The target was a protein designated Toxin, possibly one domain of it.

Target sequence: MIKNKSIRYSFKKNEFLKEQRDISFEDVILALESGKLLDDIEHPNKEKYPNQNIFIILIEIKDYVYLVPYVEDDTSIFLKTIIPSRQMNKKYNKGVSK

Starting nanobody, numbered sequentially along the chain: QVQLVESGGGLVQAGGSLRLSCTASGYDGTFTYMAWYRQAPGKERELVAAITKREVAIYADSVKGRFTISRDNTKNTVSLQMDSLKPEDTAVYYCNARDTNLATGEVYDFWGQGTQVTVSS

All structures here were computed, and all binding outcomes are predictions from those models, not measurements.

## Variant 1: Val56→Tyr + Thr100→Lys + Leu102→Met

The binder's Val56, in CDR2, rested on target Phe55. In CDR3, Thr100 hydrogen-bonded to the backbone of target Leu38, and Leu102 to target Lys91 through its own backbone. Both touched target Tyr92, and Leu102 also met Met88. With these edits, predicted engagement was severely impaired. No reliable complex emerged, so the cause could not be localized.

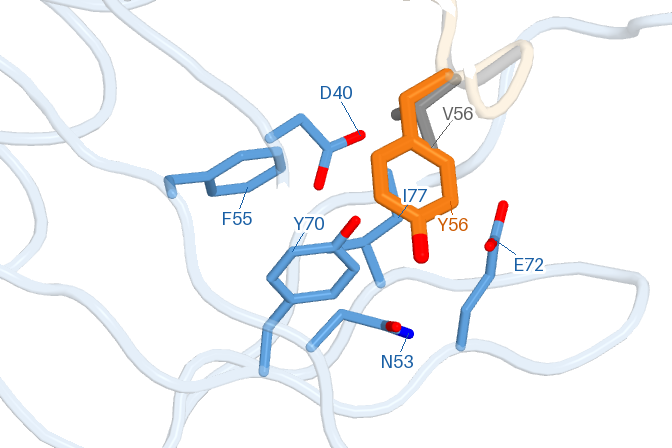
Val56→Tyr on the parent's pose near target Phe55 and Tyr70, with the old side chain gray, the new one orange and target residues blue. Only one of the repeated predictions is pictured each time, with dashes for its possible hydrogen bonds; some don't hold up in repeat predictions, and the text doesn't count them.

## Variant 2: Glu55→Ile + Arg98→Tyr

Binder Glu55 (CDR2) lay against target Ile2, while Arg98 (CDR3) hydrogen-bonded to the backbone of target Gly35 and Leu37. The short version for this pair: likely much worse binding. Its placement was uncertain. Tyrosine cannot reproduce arginine's several hydrogen-bond donors, which may have contributed.

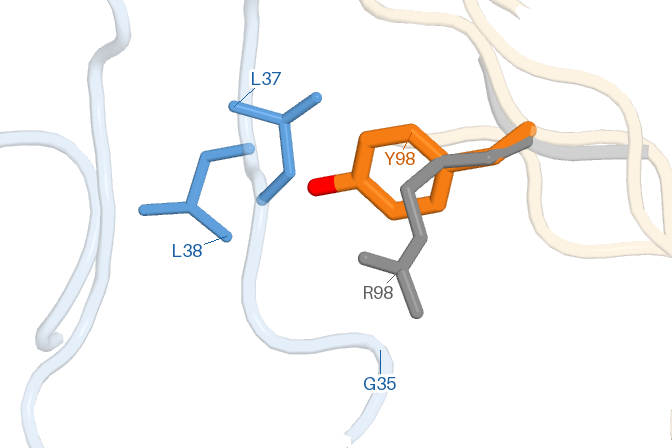
Arg98→Tyr on the parent's pose, near target Gly35, Leu37 and Leu38.

## Variant 3: Tyr33→Asp

Binder Tyr33, in CDR1, only grazed target Gly35 and Leu37. The edit left predicted binding about unchanged. Asp33 formed a salt bridge with target Arg86, but in a different pose, so this was not simply a bond added to the old interface. The parent was retained.

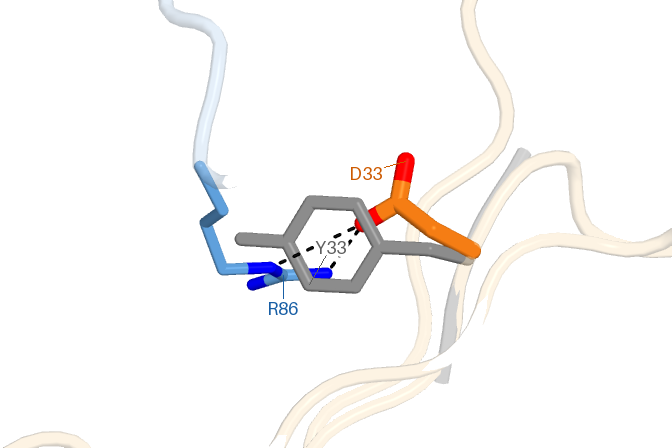
Tyr33→Asp near target Arg86, with the parent laid onto the new pose.

## Variant 4: Thr32→Ala + Thr52→Gln + Leu102→Arg

Binder Thr32 (CDR1) touched target Asp39, Thr52 (CDR2) hydrogen-bonded to target Asp40, and Leu102 lay on target Met88 and Tyr92. Taken together, these edits gave a large predicted loss of binding. No dependable pose was found. Glutamine may have been too long, or arginine too polar for a hydrophobic patch.

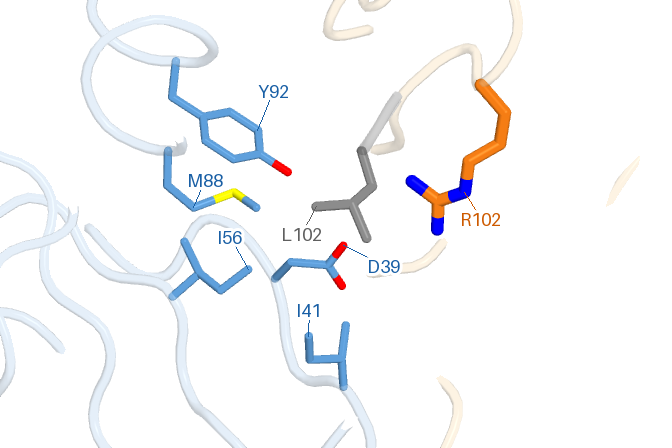
Leu102→Arg on the parent's pose, near target Ile41, Met88 and Tyr92.

## Variant 5: Arg98→Asp + Leu102→Asp

Binder Arg98 bonded to the target backbone, and Leu102 covered target Met88 and Tyr92. With aspartate at both positions, expected engagement was greatly impaired. The model could not settle on an arrangement. Two new negative charges near target Asp39 and Asp40 were plausibly unfavorable.

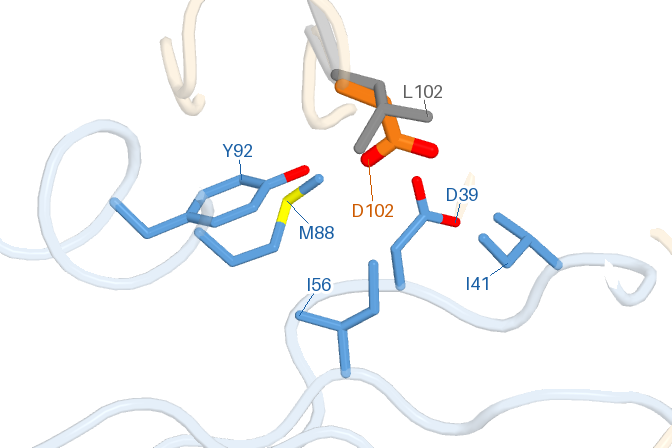
Leu102→Asp on the parent's pose, near target Asp39, Met88 and Tyr92.

## Variant 6: Arg54→Tyr + Tyr59→Arg + Arg98→Leu

Binder Arg54, in CDR2, formed a salt bridge with target Asp40, hydrogen-bonded to Asn53 and Tyr70, and leaned on Ile41. Binder Tyr59 touched target Asn4, and Arg98 held the target backbone. In short, binding was likely far worse. No trustworthy pose remained, perhaps because both arginine networks were removed at once.

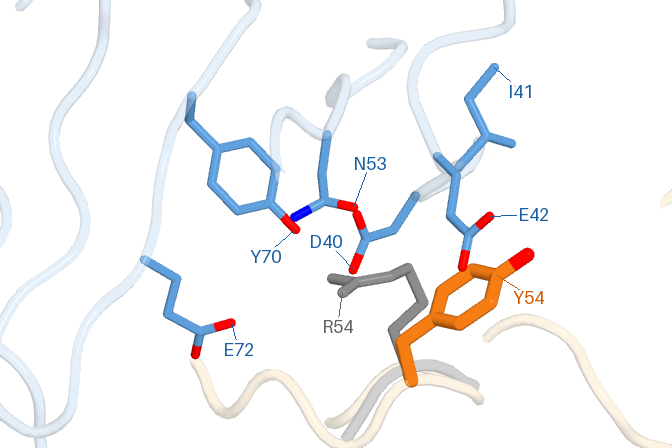
Arg54→Tyr on the parent's pose, near target Asp40, Asn53 and Tyr70.

## Variant 7: Glu55→Ala + Gly105→Tyr

Binder Glu55 contacted target Ile2, and Gly105 (CDR3) skimmed target Lys91, Tyr92 and Lys94. The pair weakened predicted binding.

Ala55 made no stable contact, whereas Tyr105 packed on target Lys91 and Tyr92 and hydrogen-bonded to Lys91. Binder Leu102 lost its contacts with those same residues, suggesting that the ring displaced existing interactions. Binder Arg54 also traded its bond to target Tyr70 for a salt bridge with Glu42.

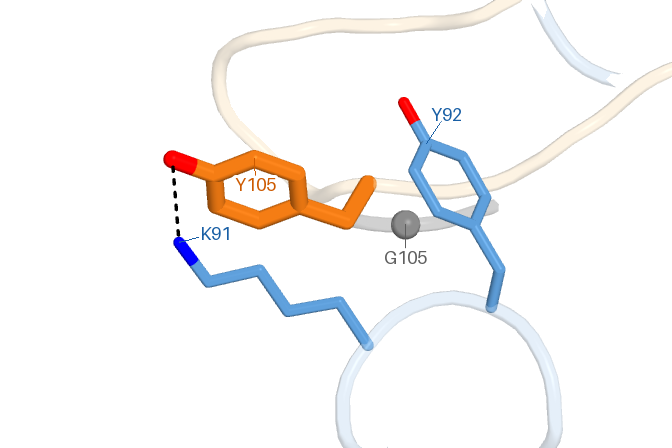
Gly105→Tyr beside target Lys91 and Tyr92.

## Variant 8: Thr32→Ala

Binder Thr32 sat against target Asp39. Substituting alanine produced essentially no change in computed binding. Ala32 kept the contact, and binder Thr100 gained a hydrogen bond to Asp39. Threonine thus seemed dispensable in this pose, making this edit an unlikely sole cause of variant 4's loss. The parent stayed.

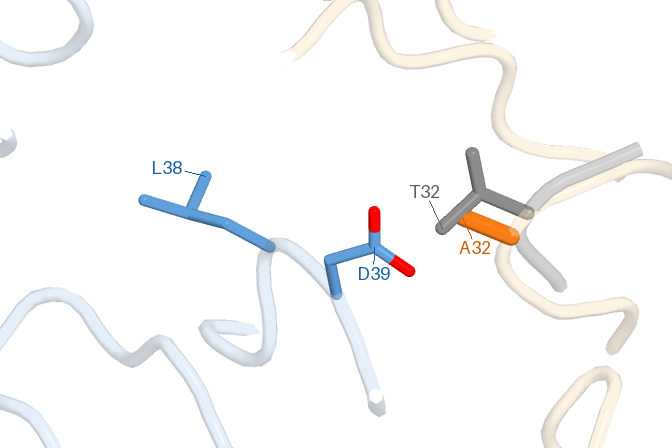
Thr32→Ala beside target Leu38 and Asp39.

## Variant 9: Arg54→Phe + Tyr59→Asn + Arg98→Pro

Binder Arg54 paired with target Asp40, Tyr59 touched target Asn4, and Arg98 bonded to the target backbone. Once the binder took on these edits, its predicted engagement was badly impaired. It could not be placed reliably. Neither phenylalanine nor proline offers a side-chain hydrogen bond, and proline may also have distorted CDR3.

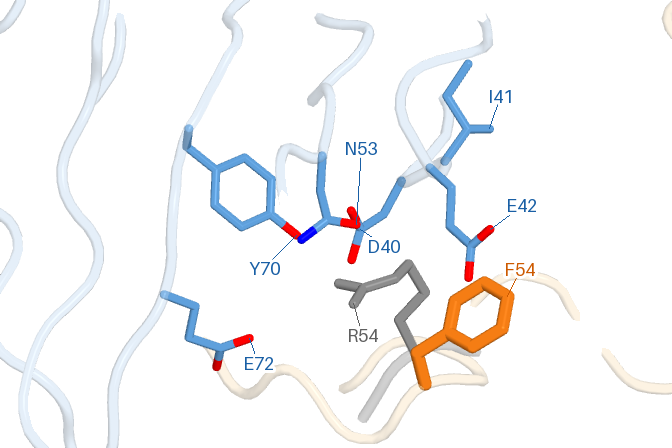
Arg54→Phe on the parent's pose, near target Asp40, Asn53 and Tyr70.

## Variant 10: Asn101→Tyr + Leu102→Met + Val107→Phe

All three CDR3 residues met target Tyr92, Asn101 only faintly, and Leu102 also contacted target Met88 and Lys91. The short version: likely worse binding.

Tyr101 found no lasting partner, Met102 moved to target Ile41, and Phe107 lay on target Lys91. Binder Arg98 and Thr100 lost their bonds to the backbone of target Leu37 and Leu38, respectively. The bulkier loop may have pulled away from that stretch.

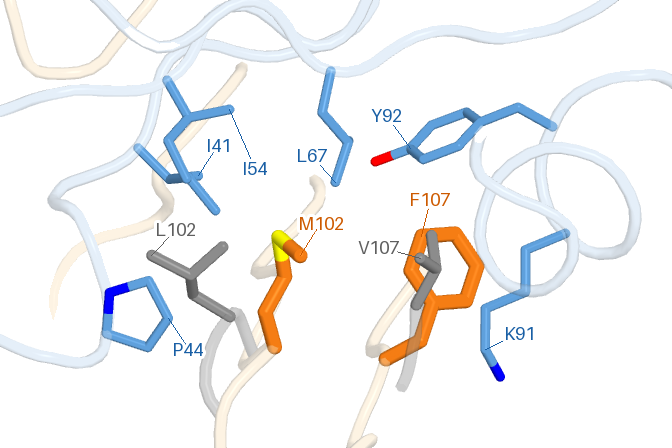
Leu102→Met + Val107→Phe near target Ile41, Lys91 and Tyr92, with the parent laid onto the new pose.

## Variant 11: Thr52→Ser + Leu102→Tyr

Binder Thr52 hydrogen-bonded to target Asp40, and Leu102 packed against target Met88 and Tyr92. These edits weakened modeled binding. Ser52 preserved the Asp40 interaction. Tyr102 kept the backbone bond to target Lys91 and gained a hydrogen bond to Asp39, but gave up leucine's hydrophobic packing, the likelier source of the loss.

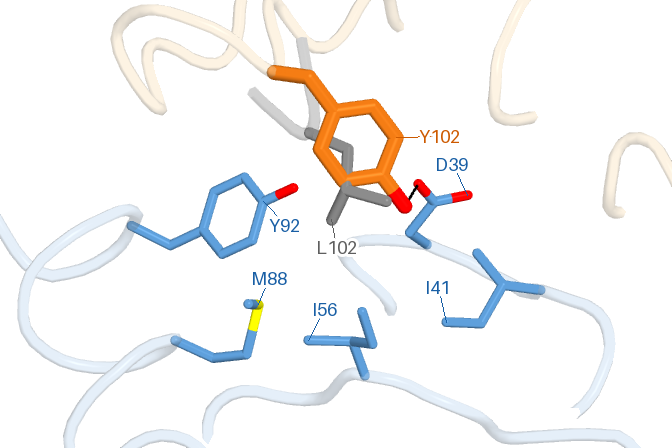
Leu102→Tyr near target Asp39, Met88 and Tyr92.

## Variant 12: Arg54→Tyr + Tyr59→Asn + Leu102→Glu

Binder Arg54 engaged target Asp40, Asn53 and Tyr70, Tyr59 met target Asn4, and Leu102 rested on target Met88 and Tyr92. The expected result of replacing them was a large loss of binding. No credible pose appeared even with binder Arg98 intact, so other positions evidently mattered too.

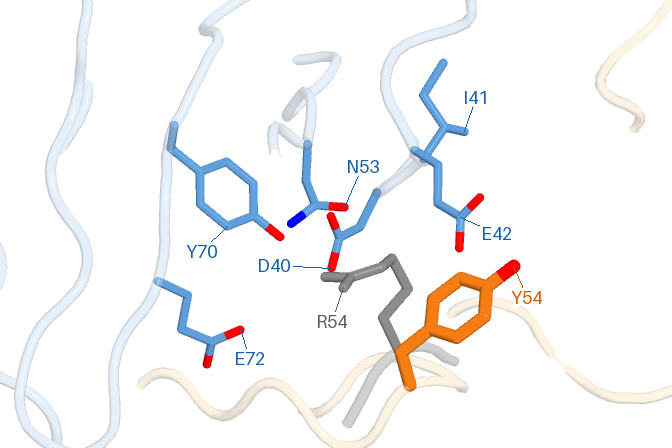
Arg54→Tyr on the parent's pose, near target Asp40, Ile41 and Tyr70.

## Variant 13: Asn101→Leu

Binder Asn101 made only glancing contact with target Tyr92. With leucine there, predicted engagement was enhanced, and this variant became the parent.

Leu101 had no consistent target contact, so direct packing did not explain the gain. The pose shifted: binder Thr32 now hydrogen-bonded to target Asp39 and touched Ile41, and binder Tyr33 met target Leu38. Binder Lys53 lost its salt bridge to target Asp39, and framework Leu47 left target Glu33. Leucine may have acted through the shape of CDR3.

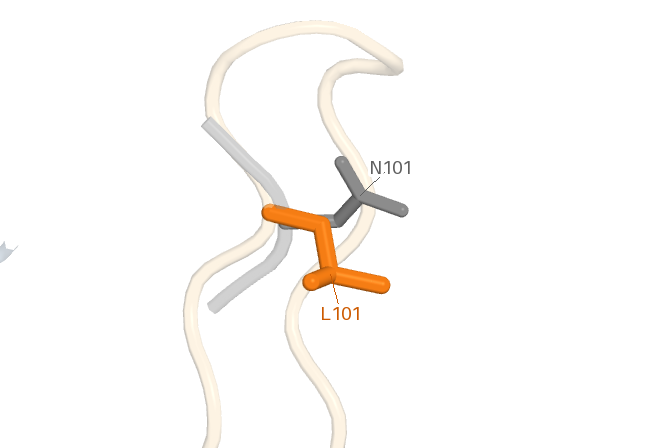
Asn101→Leu with the earlier parent laid onto the new pose and no target residue close enough to draw.

## Variant 14: Glu55→Gly

In the new parent, binder Glu55 just brushed target Lys3. In brief, glycine likely made binding worse. Gly55 remained marginal, but its neighbors lost their contacts with target Lys3, including the backbone hydrogen bond of binder Arg54 and the packing of Val56. A more flexible CDR2 could account for this.

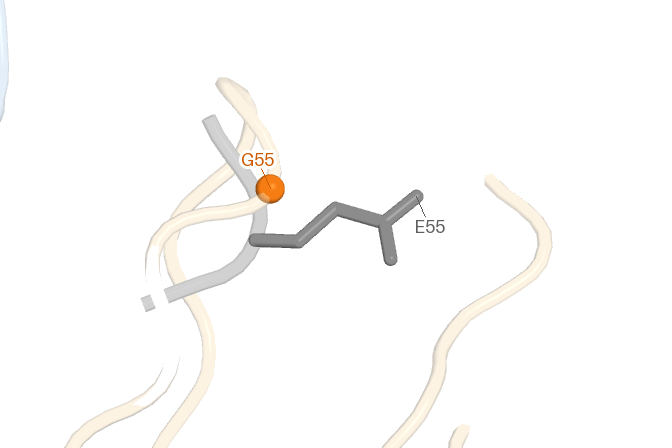
Glu55→Gly, with no target residue close enough to draw.

## Variant 15: Thr32→Ser + Val56→Ile

Binder Thr32 bonded to target Asp39 and touched Ile41, while Val56 lay on target Ile2, Lys3 and Leu37. The pair strengthened predicted binding, and both edits were carried forward.

Ser32 kept the hydrogen bond but not the Ile41 contact. Ile56 exchanged target Leu37 for Phe55, and binder Thr100 gained a backbone bond to target Asp39, although Arg54 lost its bond to target Asn53. Isoleucine's extra carbon may have improved the hydrophobic fit, but neither edit was tested alone.

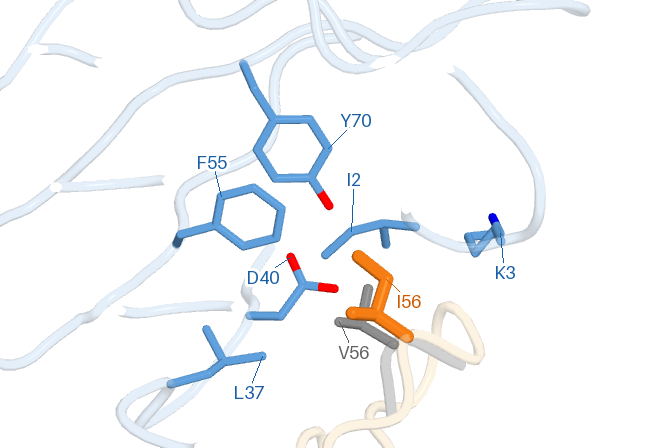
Val56→Ile near target Ile2, Lys3 and Phe55.

## Variant 16: Tyr33→Leu + Thr52→Ser + Ile58→Val

Binder Tyr33 contacted target Leu38 and Asp39, Thr52 bonded to target Asp40, and Ile58 (CDR2) rested on target Gly35 and Leu37. Making these edits brought a predicted improvement in binding, and all three entered the parent.

Leu33 packed on target Leu37 and Asp39, while Ser52 and Val58 kept their predecessors' partners. Binder Arg54 switched its salt bridge from target Glu72 to Asp40, also bonding to the Asp40 backbone and touching Ile41. Smaller side chains perhaps let CDR2 seat better. Thr52→Ser had also appeared in the less favorable variant 11, and no single edit could be credited.

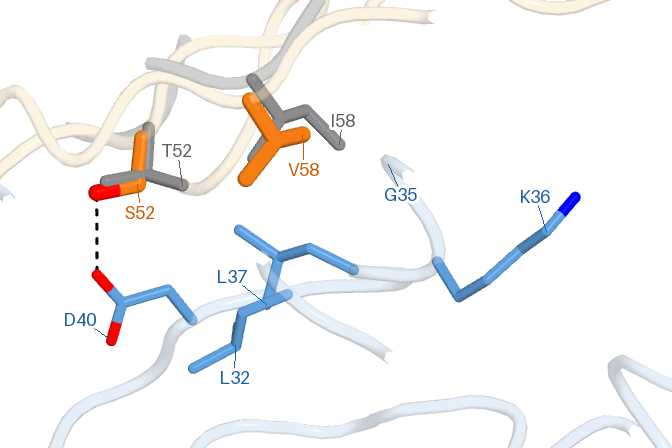
Ile58→Val + Thr52→Ser near target Gly35, Leu37 and Asp40.

## Variant 17: Ile56→Phe + Arg98→Val

Binder Ile56 packed on target Ile2 and Phe55. Binder Arg98 now bonded to the backbone of target Leu38 and lay along Asp39 and Tyr92. With these edits, expected engagement was impaired.

Phe56 reached further, adding target Leu32, Leu37 and Ile77, but Val98 scarcely reached arginine's partners. Losing the backbone bond probably outweighed the extra packing, although the ring itself may also have fit poorly.

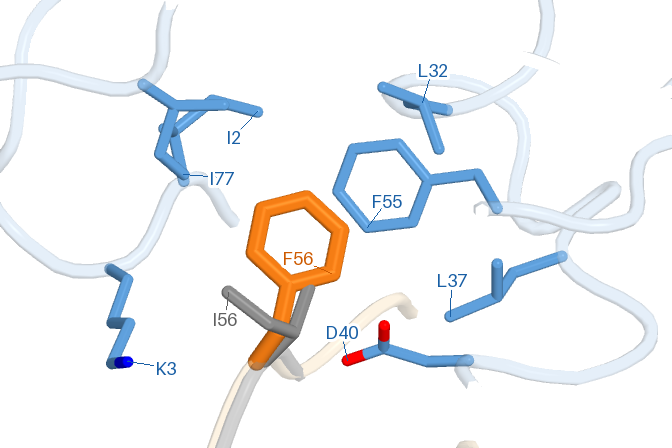
Ile56→Phe near target Ile2, Leu32, Leu37, Phe55 and Ile77.

## The best design and the target's preferences

Variant 16 was the best overall, with a confidently modeled interface and far better predicted binding than the start. It carried Thr32→Ser + Tyr33→Leu + Thr52→Ser + Val56→Ile + Ile58→Val + Asn101→Leu.

Final sequence: QVQLVESGGGLVQAGGSLRLSCTASGYDGTFSLMAWYRQAPGKERELVAAISKREIAVYADSVKGRFTISRDNTKNTVSLQMDSLKPEDTAVYYCNARDTLLATGEVYDFWGQGTQVTVSS

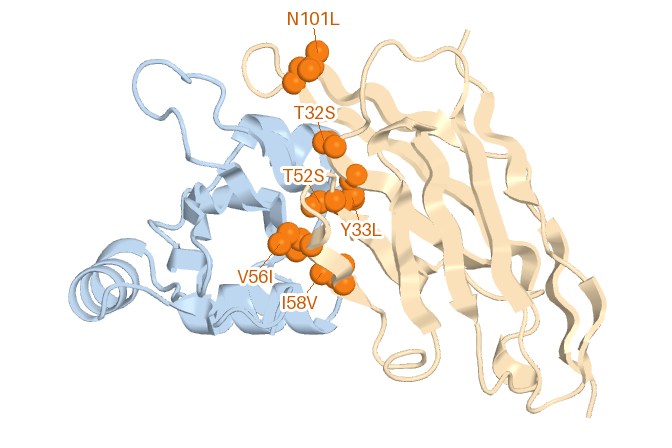
The final complex, with the target pale blue, the binder pale orange and the changed side chains as orange spheres.

The predictions favored hydrogen-bond donors around the target's Leu38, Asp39 and Asp40 strand. Small hydroxyl side chains suited binder positions 32 and 100, facing Asp39, and 52, facing Asp40. Binder Arg54 supplied the salt bridge to Asp40, and Arg98 held the Leu38 backbone.

Around this polar center, the models favored medium-sized aliphatic residues. Binder Leu33 and Val58 covered target Leu37, and Ile56 met target Ile2 and Phe55. Binder Leu102 fitted among target Ile41, Pro44, Leu67 and Met88, with Val107 on target Lys91 and Tyr92. Leucine at binder position 101, the only edit to improve predicted binding on its own, apparently helped indirectly.

The predictions disfavored glycine at binder position 55 and every variant that replaced Arg54, Arg98 or Leu102 or introduced an aromatic ring. Those last changes always came with other edits, so their individual costs remained uncertain. Overall, the models favored keeping both arginines and Leu102 and making modest adjustments around them, without adding bulk or charge to the hydrophobic contacts.